Client: The target is a DUF2283 domain-containing protein from Cyanobacteriota, possibly one domain of it: MRIQYFPETDTLAIELSGRAVVETEAITEDLILDYDDQGKVVAITLDNYSKNVDRGDLEVLTMPLLGVQAA

The starting binder is an antibody Fv: VH: EVQLVESGAEVKKPGSSVKVSCKASGGSSIIRGITWVRQAPGQGLEWVGGFYRVYGSANYAQKFQGRVTITADESTSTAYMELTSLTSEDTAVYYCARLPGVFITYLDPWGQGTLVTVSS VL: DIQLTQSPSSLSASVGDRVTITCQASQDISDELNWYQQKPGKAPNLLIYDASKLFTGVPSRFRGSGSGTDFTFTISSLQPEDIATYYCQQGYELPWTFGQGTRLEIK

Folding the sequences together gives this model.
């Protein structure tokens, strides 16, 4: 999973998977989802991030799955 | 399924300018990134430049810097490439090609190509 | 700029043959290499992305491998419709660059 903030356009982008993007959907003008050929979400884009989020911090909390090698 | 349709072939004189359009239709028409790649007759593919939505600006190959402008109009789902000070060496097919997502570095789909012929 | 050198520049093969094309990068580009097919008079089409991933709808006879500087594209059993020029493209850093192309013909 990759997370990148683009200050030039105030955009937060999240890559959940490296699979090919087959379809893109604008849920709102500020929320875009990308899907693979199985309909799974592979990326999320949040436009106008600073206007929609009034926090200074981003926390990512994950739990390792059994049988998966943690990075 | 997204399709890219480019404007028609153009014949130009040396020293003039050309503006090629690229309209996205079908499926999602959101322009996240658009690139321009040209191919001179009998030659390979050459990257001209691209517009990345997340940067709000375009990047150009050095040889085209100062002569090319790439823009995108989200309201019409159309991108444009304008190339100025044309010479016969600019005779080529100009393809637009889409970047499907923010982290994507491959190009799909491609437009059908626009032949630009520069002759005196 | 990152240079991509394809080998061979052209080749002829028979239907059913295994075809191998290589692409060598002037620096380490990780797995950020893509392969395209361009049939005469048509725009390029994506076949392989990120060195080895088969794009949606592409026949399984097409395969990519490699990382770093050395990349290979293989057609396991050549078909008549595979007459085309094949290009590698790096997406590691701007400006993006293409290999010079490999023209494939059927004997």
């Amino acid at each position: 999973m990759r997370i990148q903030y683009f200050p030039e356009t105030d955009t937060l982008a999240i890559e959940l998977s490296g699979r090919a993007v087959v379809e893109t959907e604008a849920i709102t003008e500020d929320l875009i989802l990308d899907y693979d050929d199985q309909g799974k979400v592979v990326a999320i884009t949040l436009d106008n991030y600073s206007k929609n989020v009034d926090r200074g911090d981003l926390e990512v909390l994950t739990m390792p799955l059994l049988g998966v090698q943690a990075a | 399924e997204v399709q890219l349709v480019e404007s028609g072939a153009e014949v130009k004189k040396p020293g003039s300018s050309v503006k090629v359009s690229c309209k996205a239709s079908g499926g999602s028409s959101i322009i996240r990134g658009i690139t321009w790649v040209r191919q001179a007759p009998g030659q390979g593919l050459e990257w001209v430049g691209g517009f990345y939505r997340v940067y709000g600006s375009a990047n150009y190959a050095q040889k085209f810097q100062g002569r090319v402008t790439i823009t995108a109009d989200e309201s019409t789902s159309t991108a444009y490439m304008e190339l100025t000070s044309l010479t016969s060496e600019d005779t080529a097919v100009y393809y637009c090609a889409r970047l499907p997502g923010v982290f994507i570095t491959y190009l799909d789909p491609w437009g059908q190509g626009t032949l630009v012929t520069v002759s005196s | 700029d990152i240079q991509l050198t394809q080998s061979p520049s052209s080749l002829s093969a028979s239907v059913g043959d295994r075809v191998t094309i290589t692409c060598q990068a002037s620096q380490d580009i990780s797995d950020e290499l893509n392969w395209y097919q361009q049939k005469p008079g048509k725009a390029p089409n994506l076949l392989i992305y990120d060195a080895s991933k088969l794009f949606t709808g592409v026949p399984s006879r097409f395969r990519g491998s490699g990382s770093g500087t050395d990349f290979t594209f293989t057609i396991s059993s050549l078909q008549p419709e595979d007459i085309a020029t094949y290009y590698c493209q790096q997406g590691y850093e701007l400006p993006w660059t293409f290999g010079q192309g490999t023209r494939l013909e059927i004997k």

Where does it sit?

Consultant: All structures and binding outcomes here are computer predictions, not measurements. H: and L: mark the heavy and light chains, numbered sequentially; unprefixed residues are the target's. The binder covers strands bearing F6, A13, T24, D34 and D47, and a loop bearing A20 and V21.

Client: The first trial is H:S28Q + H:V54T + L:Y49V + L:T56V. H:S28 rests on T24, and L:T56 grazes V22 and D37. H:V54 packs against F6 and bonds to T9's backbone; L:Y49 packs and hydrogen-bonds at A20. What happens to affinity?

Consultant: Predicted affinity decreases, and no reliable pose emerges. Valine cannot supply tyrosine's hydrogen bond, which may contribute.

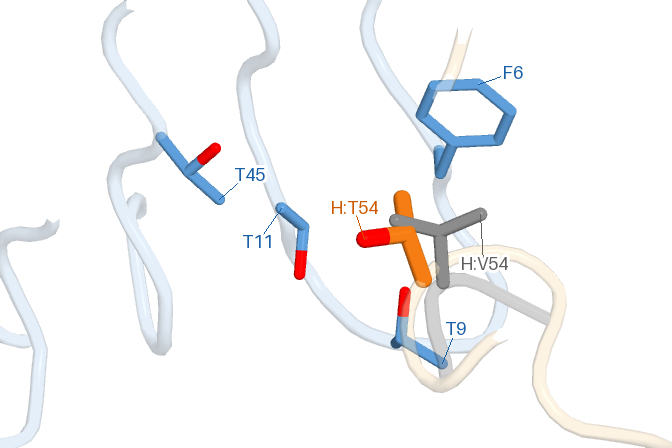
H:V54T near F6, T9, T11 and T45, with the old side chain gray, the new orange and target residues blue. Throughout, dashed lines are the polar contacts of just the one model drawn; a bond that most other predictions lack is treated as absent in the text.

Client: Is H:S28T + H:P100T harmful or helpful? The serine touches T24, and the CDR-H3 proline lies against V21.

Consultant: Harmful, the prediction suggests. The pose is uncertain, but losing proline might loosen the loop.

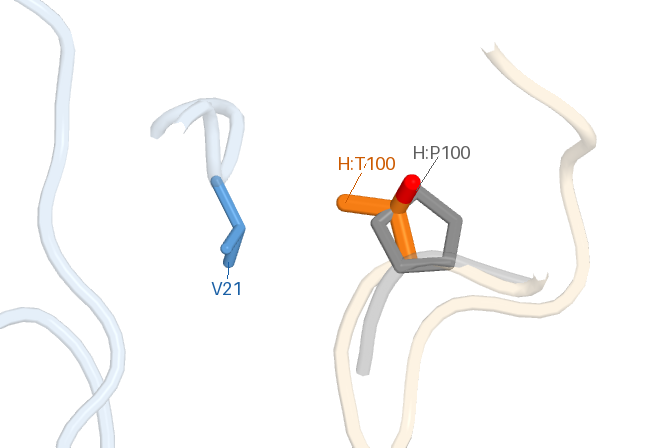
H:P100T beside V21.

Client: Next is H:S28D + H:R32H + H:G56D + L:L94E. H:S28 meets T24, while H:R32 forms a salt bridge with D34 and a hydrogen bond with T45. H:G56 brushes T9, and L:L94 has no lasting contact. Does the complex strengthen or weaken?

Consultant: It strengthens in the model, making this the incumbent. H:H32 packs against D34 and hydrogen-bonds to it, while the other new residues make little or no contact. H:I30 gains T24 and I32, and L:T56 gains D37, though H:F103 loses I14. Compact histidine may let CDR-H1 settle closer, but no swap is isolated.

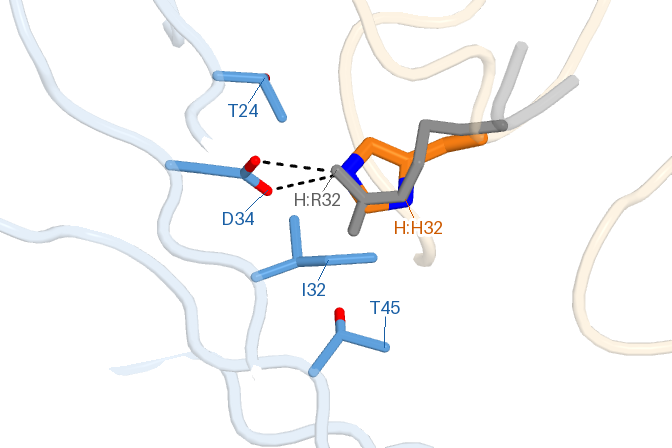
H:R32H among T24, I32, D34 and T45.

Client: Evaluate H:R53Y + H:Y55W in CDR-H2. The arginine pairs with D47, and the tyrosine lies on F6 and E8.

Consultant: Predicted affinity falls sharply, with no dependable pose. Tyrosine cannot replace the charge pairing, and tryptophan may be too bulky.

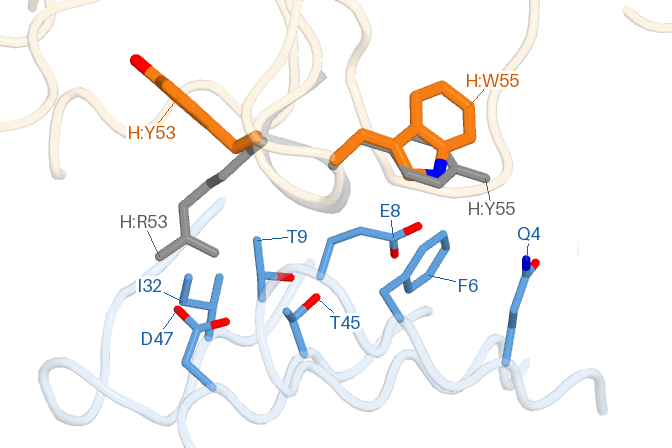
H:R53Y + H:Y55W near F6, E8 and D47.

Client: Does H:D28L + H:I30G hurt or help? H:D28 skims T24 and E25; H:I30 packs against T24, A26 and I32.

Consultant: It is expected to hurt. Leucine finds no stable partner and glycine only grazes T24, probably leaving the patch around I32 uncovered.

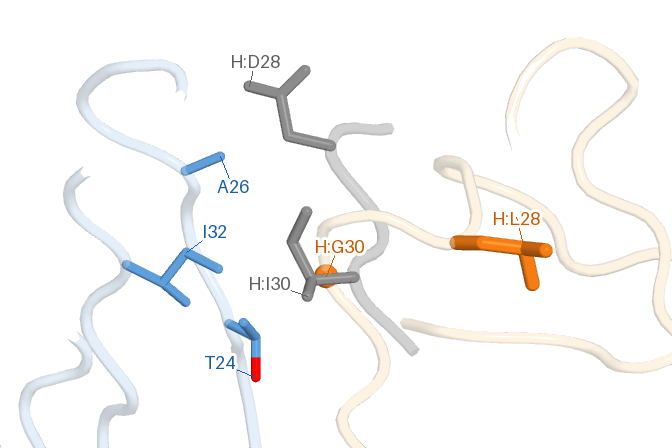
H:D28L + H:I30G near T24, A26 and I32.

Client: Take H:I30F + H:L99I. H:I30 covers that same patch, while H:L99 has no regular target contact. Stronger or weaker?

Consultant: Stronger, as modelled, and both swaps carry forward. H:F30 lies on T24 and I32, and H:D28 now touches E23 and hydrogen-bonds to T24's backbone. The ring may seat the loop better, although H:I99, still without contact, could act indirectly.

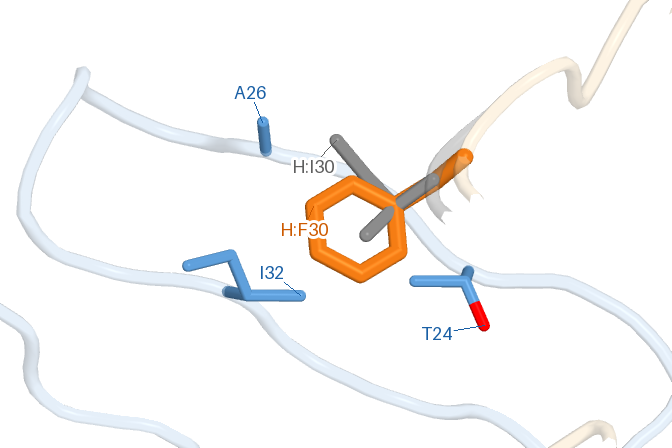
H:I30F beside T24, A26 and I32.

Client: How does H:P100M + H:Y106D affect affinity? The proline packs on V21, and the tyrosine hydrogen-bonds to its backbone.

Consultant: Computed affinity drops steeply. Methionine only brushes the target, and aspartate disengages. H:F30 loses T24 and I32 to H:I31, suggesting that disturbing the hold on V21 shifts CDR-H1 too.

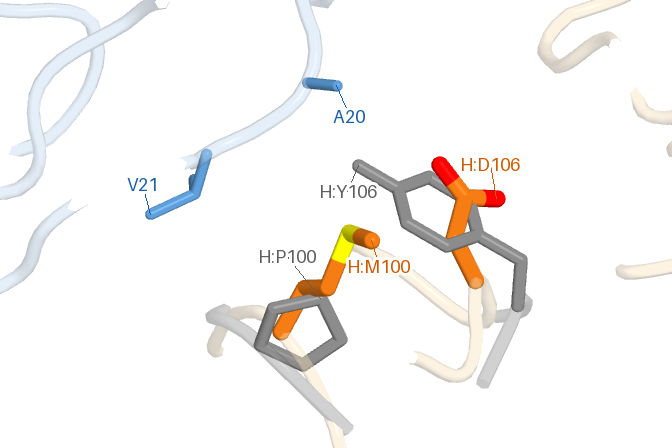
H:P100M + H:Y106D beside A20 and V21.

Client: Is H:I104T + H:D108Y harmful or helpful? H:I104 rests against V21; H:D108 has no persistent contact.

Consultant: Helpful, by prediction, so this becomes the incumbent. Threonine only skims V21, tyrosine makes no lasting contact, and L:F55 gains V22. These contacts don't readily explain the gain.

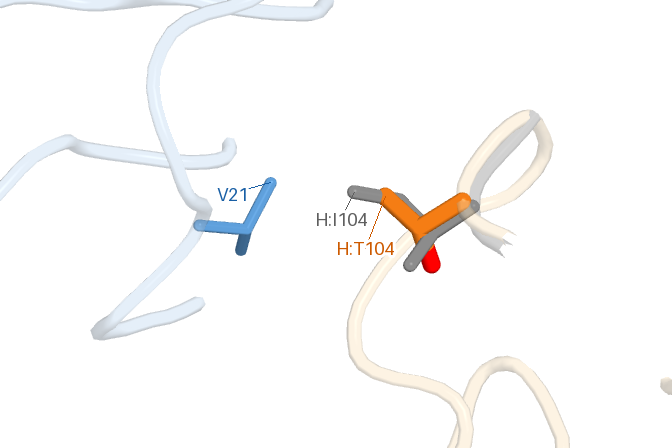
H:I104T beside V21.

Client: Does H:F103K + H:Y106F strengthen or weaken the complex? H:F103 now spans R2, Q4, A13, I14 and E15. H:Y106 rests on A20 and bonds to V21's backbone.

Consultant: It greatly weakens the modelled complex. Lysine bonds to Q4 and touches E15, but brings positive charge near R2. H:F106 keeps A20 yet lacks the hydroxyl for V21. Both swaps plausibly cost something.

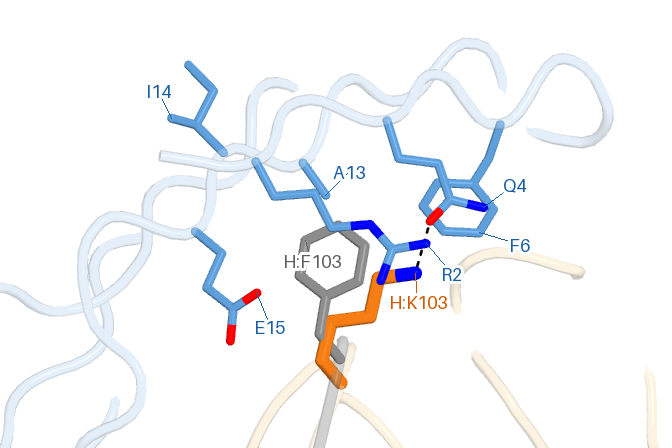
H:F103K among R2, Q4, A13, I14 and E15.

Client: Evaluate H:F103H + H:Y106W, replacing the same strand-spanning ring and V21-bonded tyrosine.

Consultant: Predicted affinity decreases greatly. Histidine touches R2 and bonds to Q4, but misses A13, I14 and E15. Tryptophan keeps A20 without the V21 bond, and light-chain contacts with G18 and R19 vanish. Aromatic character alone seems insufficient.

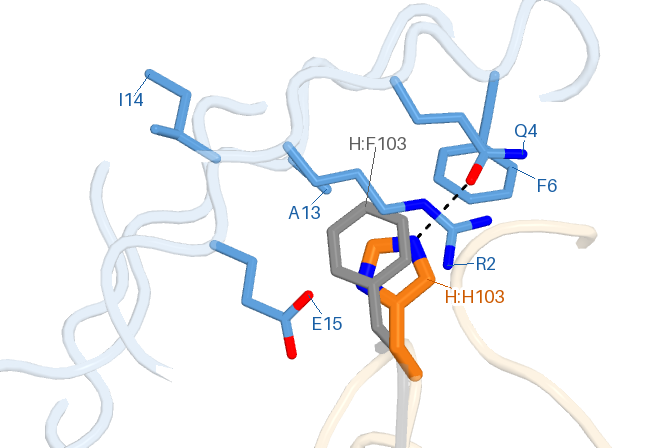
H:F103H among R2, Q4, A13, I14 and E15.

Client: Is H:Y55F + H:F103L harmful or helpful? H:Y55 lies on F6 and E8, and H:F103 bridges the strands from R2 to E15.

Consultant: Very harmful, the model suggests. H:F55 keeps both partners, whereas leucine retains only R2 and Q4. With H:Y106 untouched, this points toward phenylalanine's broad, flat face mattering at H:103, though the lost H:Y55 hydroxyl could contribute.

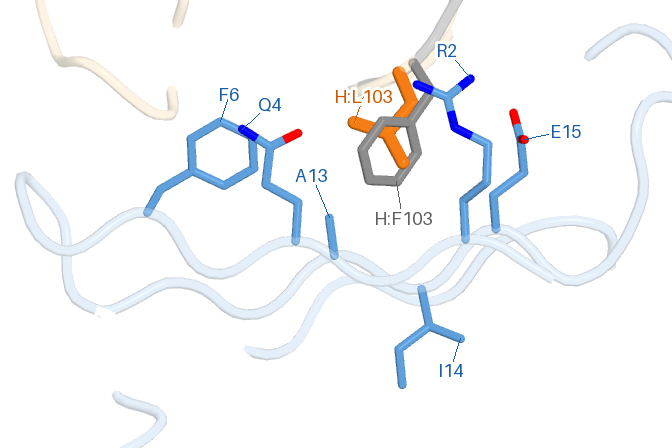
H:F103L among R2, Q4, A13, I14 and E15.

Client: Consider H:D28T + H:H32R + H:P100T + L:F55Q. The old residues contact, respectively, E23 and T24; D34; V21; and A20 and V22. Stronger or weaker?

Consultant: Far weaker in prediction, without a trustworthy pose. Placing polar groups against the nonpolar stretch from A20 to V22 may be costly.

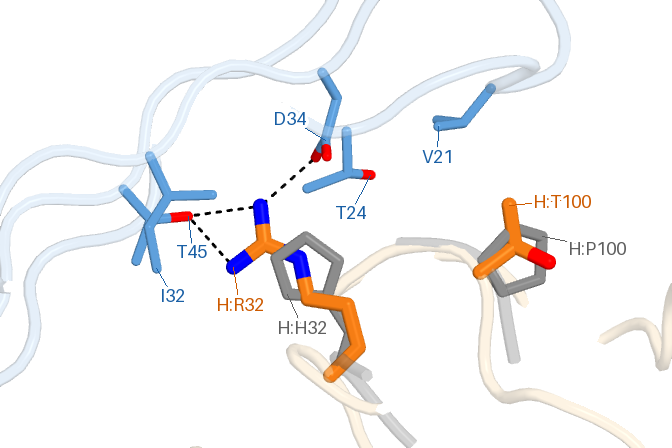
H:H32R + H:P100T near V21, D34 and T45.

Client: What does H:D28H + H:V102D do to affinity? H:D28 touches E23 and bonds to T24's backbone; H:V102 packs against F6 and A13.

Consultant: Expected affinity falls heavily. Histidine keeps the T24 bond and touches E25. H:D102 keeps A13 and bonds to T45, but loses F6. Charge in that hydrophobic spot is the likelier problem.

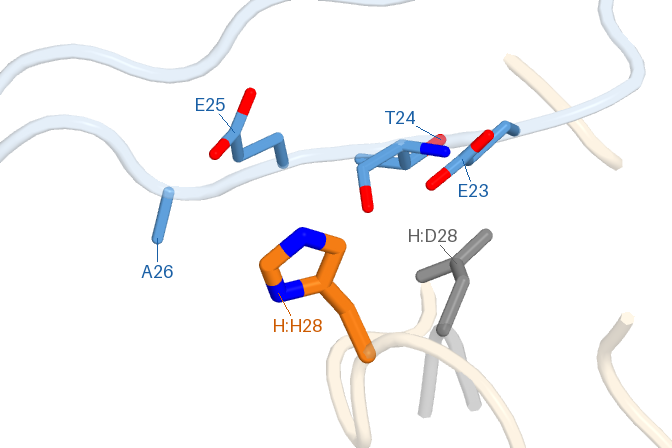
H:D28H beside E23, T24, E25 and A26.

Client: Does H:D28S + H:F30I + H:H32R + L:E94L hurt or help? These restore starting residues. H:D28 holds E23 and T24, H:F30 covers T24 and I32, H:H32 bonds to D34, and L:E94 has no steady partner.

Consultant: It is predicted to hurt. Serine keeps the T24 bond, and arginine touches I32 and regains the D34 salt bridge and T45 bond. H:I30, however, reaches only A26, and L:L94 stays uninvolved. The salt bridge apparently cannot offset the other changes.

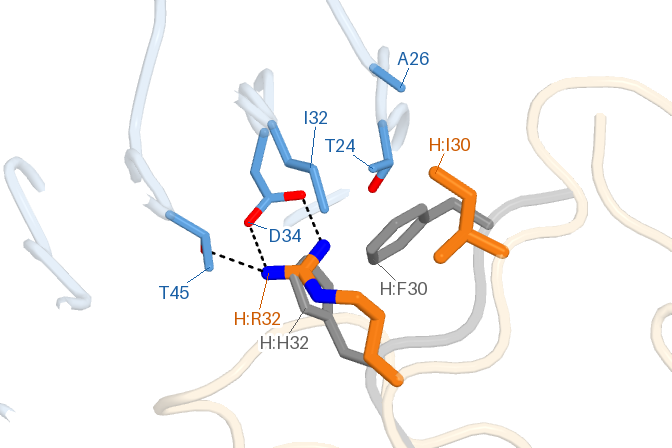
H:F30I + H:H32R near T24, A26, I32, D34 and T45.

Client: Does H:F30Y + H:Y55L + H:R98H + H:Y106L strengthen or weaken binding? H:F30 covers T24 and I32, H:Y55 covers F6 and E8, H:R98 grazes V22, and H:Y106 engages A20 and V21.

Consultant: It weakens predicted binding. H:Y30 keeps its partners, but H:L55 loses E8, H:H98 drifts off, and H:L106 loses the V21 bond. The salt bridge from H:R53 to D47 also disappears. Several losses probably add up.

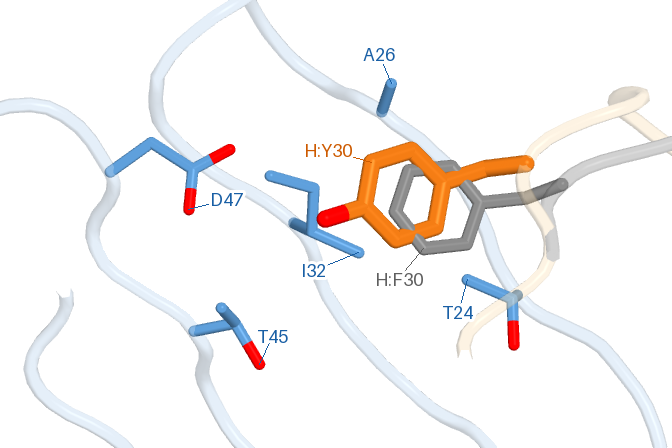
H:F30Y near T24, A26 and I32.

Client: Which design is best overall?

Consultant: The incumbent carrying H:S28D + H:I30F + H:R32H + H:G56D + H:L99I + H:I104T + H:D108Y + L:L94E: VH: EVQLVESGAEVKKPGSSVKVSCKASGGDSFIHGITWVRQAPGQGLEWVGGFYRVYDSANYAQKFQGRVTITADESTSTAYMELTSLTSEDTAVYYCARIPGVFTTYLYPWGQGTLVTVSS VL: DIQLTQSPSSLSASVGDRVTITCQASQDISDELNWYQQKPGKAPNLLIYDASKLFTGVPSRFRGSGSGTDFTFTISSLQPEDIATYYCQQGYEEPWTFGQGTRLEIK

Its predicted binding is far better than the start's, with moderate confidence in the interface.

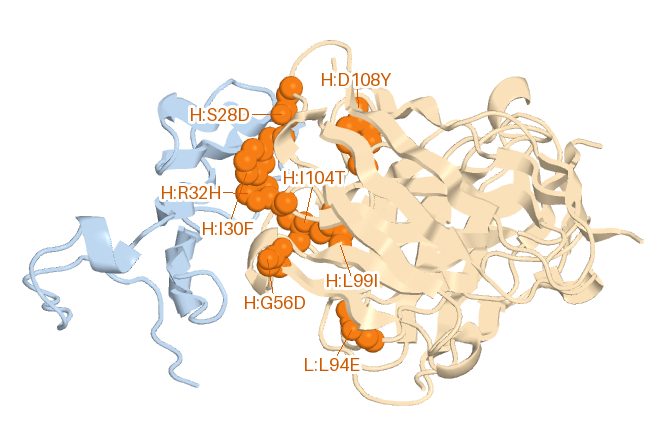
The final complex, with the target pale blue, the binder pale orange and side chains that differ from the start as orange spheres.

Client: So what does this target want?

Consultant: Swaps came in groups, so individual roles are inferred. The predictions favor phenylalanine at H:103 across the strands, a small hydrophobic residue at H:102 against F6 and A13, and proline at H:100 against V21. Tyrosines at H:106 and L:49 bond to the backbone of the target's loop, with L:F55 packing alongside.

They also favor a bulky hydrophobic residue at H:30 over I32, accompanied by H:D28 at T24 and H:H32 at D34. In CDR-H2, H:R53 pairs with D47, while H:V54 and an aromatic H:55 cover F6. They disfavor charge at H:102 or H:103, glycine at H:30, and losing the H:Y106 hydroxyl.